# Designing a minibinder for hypoxanthine phosphoribosyltransferase

The target is hypoxanthine phosphoribosyltransferase from an unclassified Planctomycetota bacterium.

Target sequence: MEVPIRTIISAEEIQRRVQELGEKITQDYQGCELDVVGVLKGCMMFMSDLTRHIDLPMTCDFLRVSSYGNGQVSSGVVRFDFDVTQPITGKHVLLIEDIIDTGLTMKYLLDNLKARRPASLRVCSLLHKPSNTREEFPIDYLGFTIPNVFVLGYGMDYEGRFRNLPFIGVLETEKTDSSLES

Starting binder: SKSDDEIKAILDKLIEKFKKDSDNPDALNYIIFLRIMIEYIDQGKKWDGILKYFAKLPKKFADIVKAFVAAN

Computed backbone of the complex, before any changes:
């Protein structure tokens, strides 16, 4: 059964913004070699497109984190399912995320990586939900701001599915009498 | 007061206006917000509640939308 999906960011809009971000990163890091680190699994589509717009010497690496014990990030402490494959000490690290919501997971990750003494550490996120922010830190490169809405596509999943959609969308739901007032 | 269909039609006009606003660096993100507003209307959310919700985000956006809907 096909699930109806409303597009909120088209494939063309994503690619235009990704090109803009890659050009800005290229400009900002002139003369540097970049270590681009993707936070799996949601980053996969974004990072693949973004890095092809960064005209600098670079390496690509990955890590994956999950919450301890209950499937949710508890007070911002996370488990590394696996870590980067190469040391980051002394490198210019650009961390790639699909979406920053509360910032709890990302803040923990940034603190951990900073302790490894990279030459620099910056954050690139495709999406940000500022209404849910619990931990504040600079997002150095941001694709789009969205309200607190569940999204899927372009690497982001619902129950393991829809990552392969070339756009970002929301599942359409039946109309209700509910309101946003609370 | 305007019906849900009337409001959605006005939001579609504003989307088209922002698509043509090449000098506005915020235009694309405003288009995204307008599409989400239309989705919320289709979910049965009330227009006044939708406006209040988006006023918590960039306040300028909600003011632009409110003025545009009132003028149309």
């Amino acid at each position: 059964m096909e699930v109806p999906i409303r597009t909120i960011i088209s494939a063309e809009e994503i690619q235009r913004r990704v090109q803009e971000l890659g050009e800005k990163i290229t400009q900002d890091y002139q003369g540097c070699e970049l270590d681009v680190v993707g936070v799996l699994k949601g980053c996969m589509m974004f990072m693949s497109d973004l890095t092809r717009h960064i005209d600098l010497p670079m390496t690509c690496d990955f890590l994956r984190v999950s919450s301890y014990g209950n499937g949710q990030v508890s007070s911002g402490v996370v488990r590394f399912d696996f870590d980067v494959t190469q040391p980051i000490t002394g490198k210019h690290v650009l961390l790639i995320e699909d979406i920053i919501d509360t910032g709890l997971t990302m803040k923990y990750l940034l603190d951990n990586l900073k302790a490894r003494r990279p030459a620099s550490l910056r954050v690139c996120s495709l999406l940000h939900k500022p209404s849910n922010t619990r931990e504040e830190f600079p997002i150095d490169y941001l694709g789009f701001t969205i309200p607190n809405v569940f999204v899927l596509g372009y690497g982001m999943d619902y129950e393991g599915r829809f990552r392969n959609l070339p756009f970002i969308g929301v599942l359409e739901t039946e109309k209700t009498d509910s309101s946003l007032e609370s | 007061s305007k019906s849900d269909d009337e409001i959605k039609a006005i939001l579609d006009k504003l989307i088209e206006k922002f698509k043509k606003d090449s000098d506005n660096p915020d235009a694309l993100n405003y288009i995204i917000f307008l599409r989400i507003m239309i989705e919320y209307i289709d979910q049965g959310k009330k227009w006044d509640g939708i406006l209040k919700y988006f006023a918590k985000l960039p306040k300028k956006f909600a003011d632009i939308v409110k003025a545009f809907v009132a003028a149309n």

Every structure and outcome here comes from prediction, and no affinity has been measured.

## 1. Arg35→Ser and Ile38→Gln

Q: What do Arg35→Ser and Ile38→Gln do together in the binder's second helix?

A: They are predicted to weaken binding greatly, leaving no reliable placement on the target. Arg35 packs against target Ile8, hydrogen-bonds to its backbone and forms a salt bridge with Glu13, while Ile38 only grazes Arg6. Losing the arginine is the likelier cause, though the swaps are not separated. The starting design remains the running best.

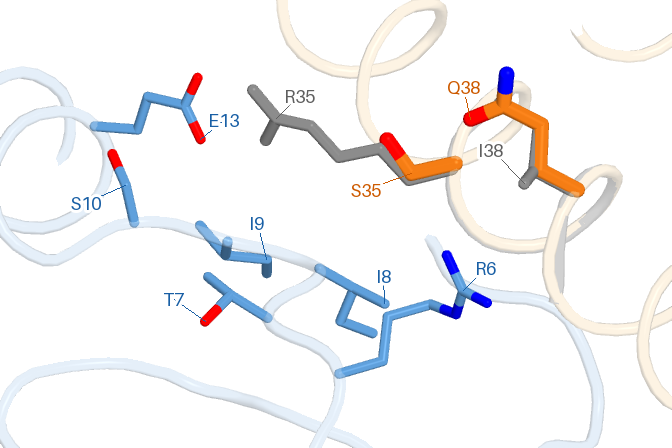
Arg35→Ser and Ile38→Gln overlaid on the earlier pose near target Arg6, Ile8 and Glu13, with old side chains gray, new ones orange and target residues blue. Only one of the repeated predictions is pictured each time, with dashes for its possible hydrogen bonds; the discussion ignores those that don't recur across predictions.

## 2. Tyr53→Val

Q: How does Tyr53→Val, in the binder's third helix, fare?

A: The modelled interaction gets much stronger, making this mutant the running best. Tyrosine rests on target Pro147 and Leu180 and hydrogen-bonds to the Asn148 backbone, whereas valine only brushes Pro147 and Leu180. These reduced contacts do not explain the gain; perhaps a smaller side chain lets the binder settle better.

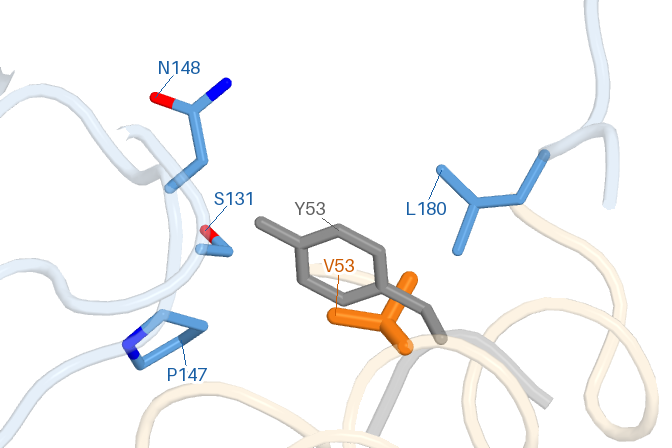
Tyr53→Val beside target Pro147, Asn148 and Leu180.

## 3. Tyr40→Phe

Q: What follows from Tyr40→Phe in the binder's second helix?

A: Predicted binding holds steady, and the running best keeps tyrosine. Tyr40, which now hydrogen-bonds to the target's Asn148 backbone and lies against Leu180, gives way to a ring packing on Val149. The hydroxyl appears dispensable.

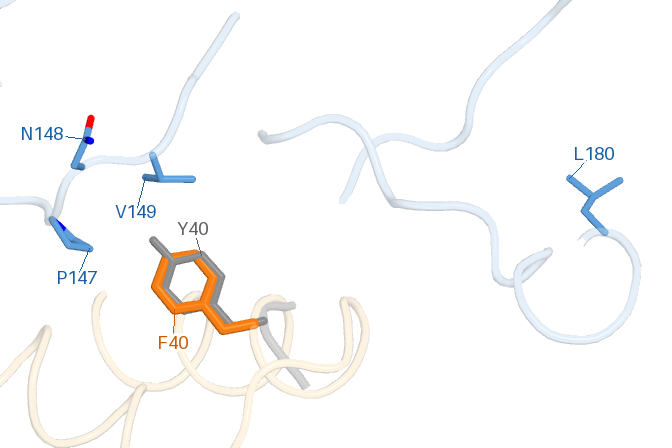
Tyr40→Phe near target Asn148, Val149 and Leu180.

## 4. Lys46→Ala

Q: Does Lys46→Ala, in a binder loop, matter?

A: The modelled interaction is essentially unchanged, so the swap is dropped. Lysine has no lasting target contact, and alanine merely skims target Ser178.

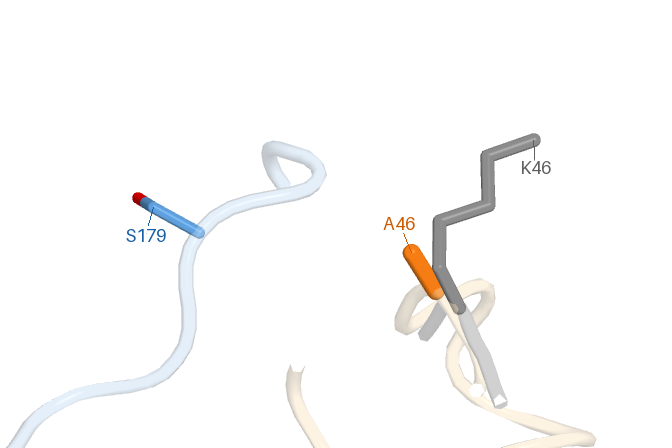
Lys46→Ala near target Ser179.

## 5. Ile38→Met

Q: What does Ile38→Met do in the binder's second helix?

A: It leaves predicted binding about level and is not kept. Both side chains just graze target Arg6. Binder Glu39 no longer sits close to the like-charged target Glu172, without evident benefit.

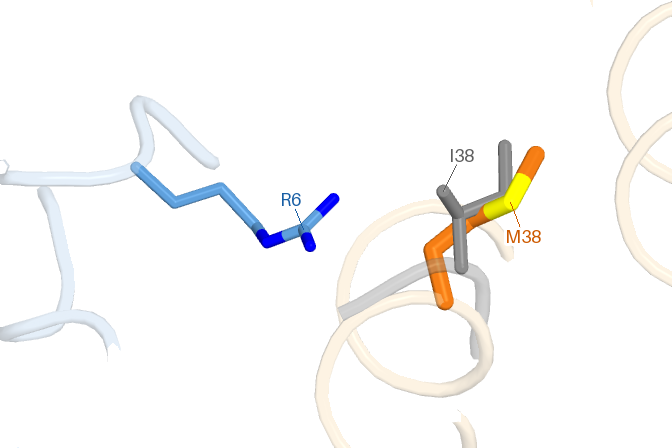
Ile38→Met beside target Arg6.

## 6. Ile36→Met and Phe54→Leu

Q: What happens with Ile36→Met and Phe54→Leu, in the binder's second and third helices?

A: The modelled interaction gets much weaker, and neither swap stays. Ile36 nestles against target Ile8, Ile146 and Pro147; methionine gives up Ile146 and reaches Val149 and Val170. Leu54 loses phenylalanine's contact with Pro147, and binder Asn29 and Leu57 leave target Phe144 and Pro130, respectively. Either swap could be disturbing this hydrophobic fit.

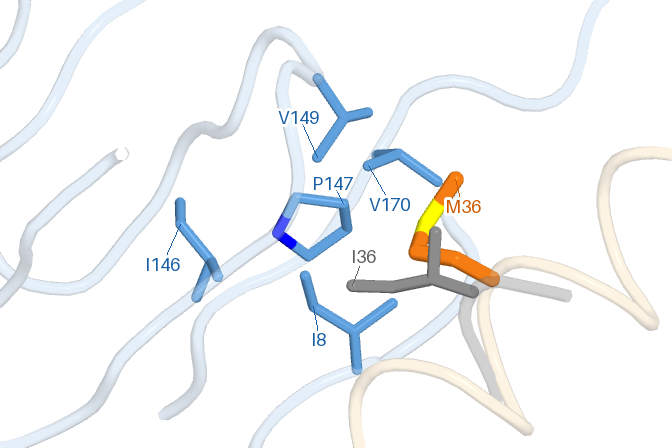
Ile36→Met among target Ile8, Ile146, Pro147, Val149 and Val170.

## 7. Lys52→Pro

Q: How does the binder's third helix respond to Lys52→Pro?

A: The swap is predicted to weaken binding sharply and is discarded. Neither residue holds a target contact, yet binder Asn29 stops packing on target Phe144 and Thr145, and binder Lys45 leaves Leu180. Proline lacks a backbone NH and may distort the helix, shifting distant contacts.

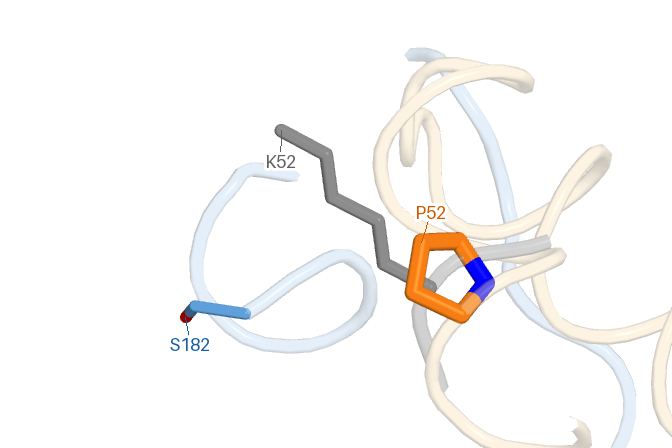
Lys52→Pro near target Ser182.

## 8. Phe33→Gly

Q: What comes of Phe33→Gly in the binder's second helix?

A: Predicted binding becomes far weaker, so the running best stands. The ring covers target Thr145 and Pro147, while glycine maintains no contact, and binder Asn29 also slips off Phe144. Glycine's flexibility may loosen the helix as well.

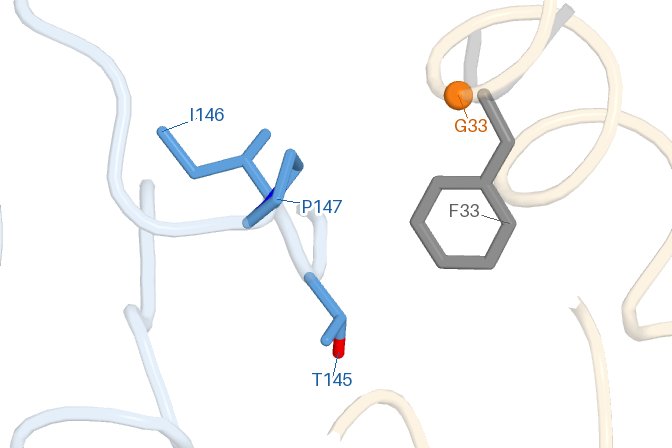
Phe33→Gly beside target Thr145, Ile146 and Pro147.

## 9. Phe33→Tyr

Q: And Phe33→Tyr at the same position?

A: It is predicted to weaken binding and is set aside. Tyrosine retains the packing on target Thr145 and Pro147 and adds a hydrogen bond to the Thr145 backbone. However, binder Asn29 loses its own bond there, along with its packing on Phe144 and Thr145. The new bond seems to come at a neighbor's expense.

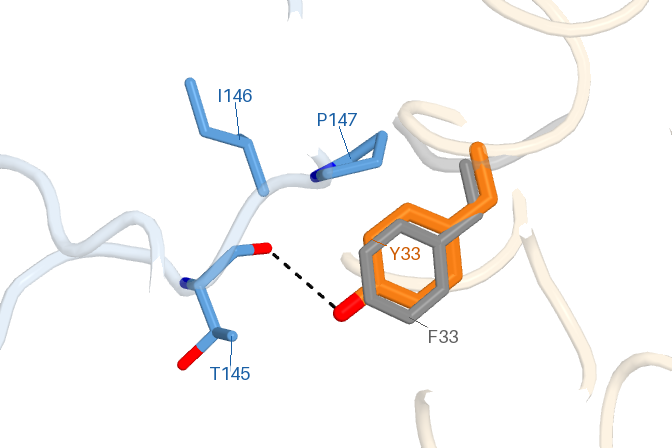
Phe33→Tyr beside target Thr145 and Pro147.

## 10. Ile38→Val

Q: What is the effect of Ile38→Val in the binder's second helix?

A: Modelled binding hardly moves, and isoleucine stays. Valine skims target Arg6 just as isoleucine and methionine do, suggesting a peripheral position tolerant of different hydrophobic shapes.

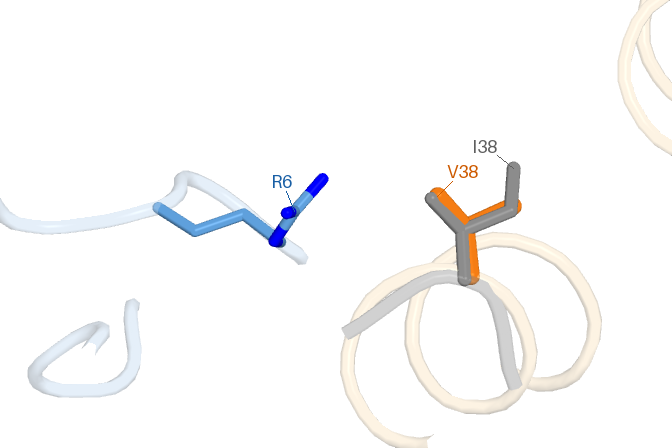
Ile38→Val beside target Arg6.

## 11. Lys52→Ala

Q: How does Lys52→Ala fare in the binder's third helix?

A: Predicted binding is much the same, and the running best is unchanged. Neither residue engages the target, though binder Lys45 again leaves target Leu180. Since helix-friendly alanine is tolerated, proline's penalty probably comes from its backbone rather than the missing charge.

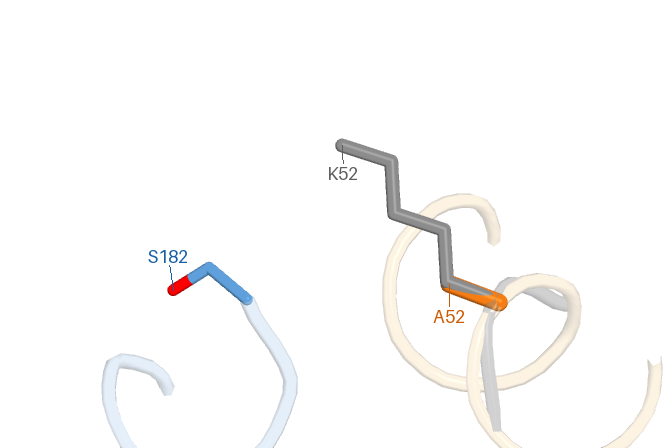
Lys52→Ala near target Ser182.

## 12. Phe33→Asn

Q: What does Phe33→Asn do in the binder's second helix?

A: It is predicted to strengthen binding and joins Val53 in the running best. Asparagine trades ring packing on target Thr145 and Pro147 for a hydrogen bond to the Thr145 backbone. Binder Ile36, Leu57 and Pro58 gain contacts with target Val149, Ile146 and Thr145, respectively. Unlike tyrosine, the compact amide apparently bonds without displacing Asn29.

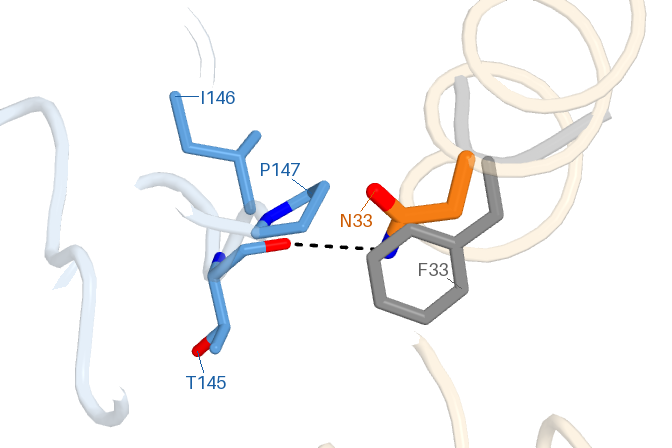
Phe33→Asn beside target Thr145, Ile146 and Pro147.

## 13. Arg35→Glu and Ile36→Leu

Q: What results from pairing Arg35→Glu with Ile36→Leu in the binder's second helix?

A: The modelled interaction gets far weaker, and both are dropped. Arginine's hold on target Ile8 and Glu13 is replaced by a negative charge facing Glu13. Leucine keeps Pro147 but loses Ile8, Ile146 and Val149, and binder Asp42's salt bridge to target Arg6 breaks. Charge repulsion and poorer packing may both contribute.

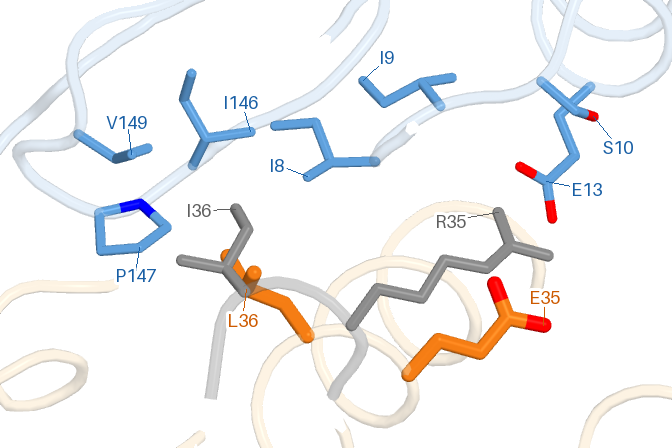
Arg35→Glu and Ile36→Leu near target Ile8, Glu13, Ile146, Pro147 and Val149.

## 14. Ile32→Ala and Glu39→Tyr

Q: How do Ile32→Ala and Glu39→Tyr work out in that same helix?

A: Together they are predicted to strengthen binding, and both enter the running best. Ala32 keeps target Ile9 but releases Phe144, while binder Leu28 moves from Phe144 toward Arg16 and Arg17. Tyr39 gives up glutamate's salt bridge with target Arg6 but still packs on Arg6 and Val170, adding Val149 and a hydrogen bond to the Leu171 backbone. It also removes a negative charge near Glu172. The tyrosine looks helpful, but neither swap is tested alone.

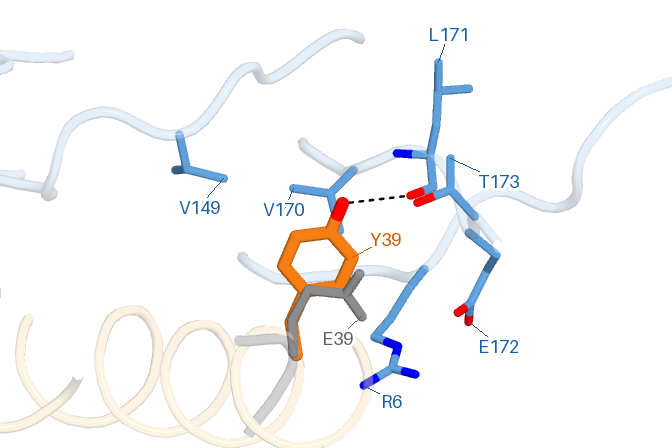
Glu39→Tyr among target Arg6, Val149, Val170, Leu171 and Glu172.

## 15. Asn33→Thr

Q: What changes with Asn33→Thr in the binder's second helix?

A: The modelled interaction gets weaker, so asparagine stays. Threonine only brushes target Thr145 and makes no bond to its backbone, probably because it is too short. Binder Leu28 regains target Phe144, which does not compensate.

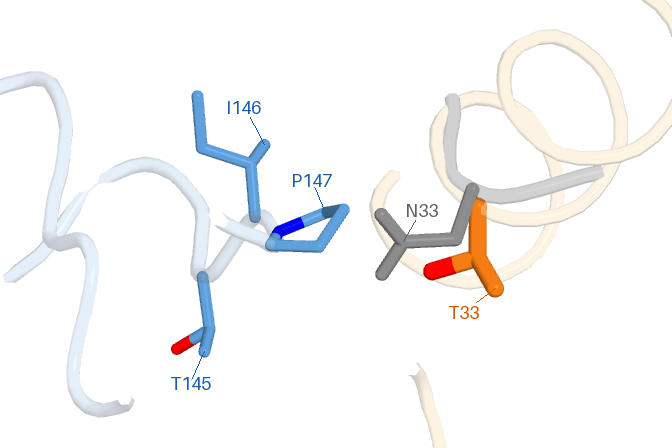
Asn33→Thr beside target Thr145.

## 16. Phe54→Leu and Leu57→Ile

Q: What about Phe54→Leu in the binder's third helix with Leu57→Ile in the following loop?

A: Predicted binding stays comparable, and neither is adopted. Leu54 preserves the packing on target Pro147. Ile57 keeps Ile146 and exchanges Pro130 and Pro147 for Thr145. Leucine's tolerance here hints that Met36 drives the loss in mutant 6, although the surrounding swaps differ.

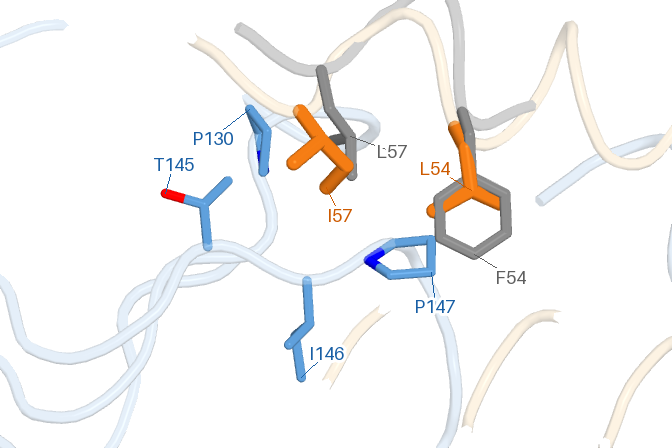
Phe54→Leu and Leu57→Ile near target Pro130, Thr145, Ile146 and Pro147.

## 17. Lys19→Leu

Q: Does Lys19→Leu, in the binder's first helix, make a difference?

A: No appreciable change in binding is predicted, and lysine stays. Both residues scarcely reach target Glu13, so the positive charge seems to contribute little.

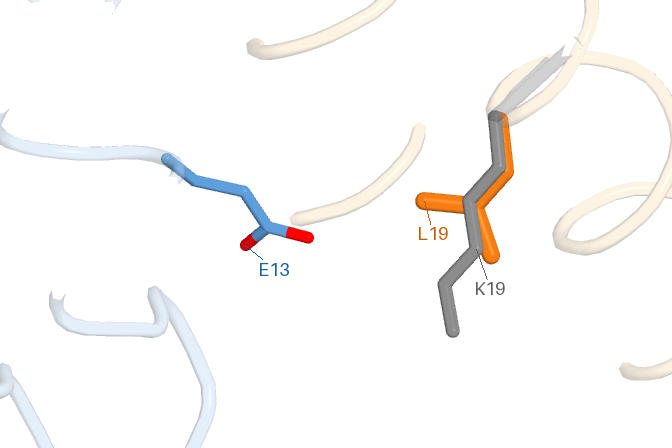
Lys19→Leu near target Glu13.

## What the predictions favor

The overall best is mutant 14, carrying Ile32→Ala, Phe33→Asn, Glu39→Tyr and Tyr53→Val. Its interface is modelled with confidence, and it is predicted to bind much more strongly than the start.

Final binder: SKSDDEIKAILDKLIEKFKKDSDNPDALNYIANLRIMIYYIDQGKKWDGILKVFAKLPKKFADIVKAFVAAN

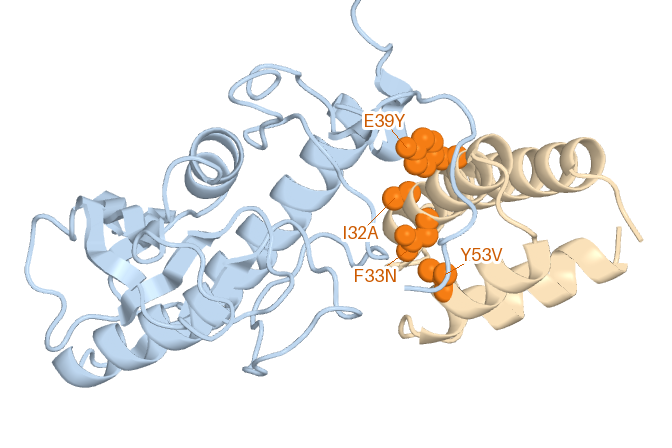
The final complex, with the target pale blue, the binder pale orange and side chains that differ from the start as orange spheres.

The predictions favor an interface carried by the binder's second helix. Asn29 and Asn33 offer compact amides to the target's Thr145 backbone. Arg35 bonds to target Ile8 and Glu13, while Ile36 fills the hydrophobic patch of Ile8, Ile146, Pro147 and Val149. Tyr39, favored together with Ala32, spans target Arg6 and Val170 and bonds to Leu171, and Asp42 pairs with Arg6.

Beyond that helix, the predictions favor valine over tyrosine at binder position 53, with hydrophobic residues at 54 and 57 against the target's 145–147 loop. Binder positions 19, 38, 40 and 46 tolerate the single swaps tried. They disfavor proline at 52, glycine, tyrosine or threonine at 33, and the paired swaps that replace Arg35 or Ile36, including the one that sets a negative charge against target Glu13.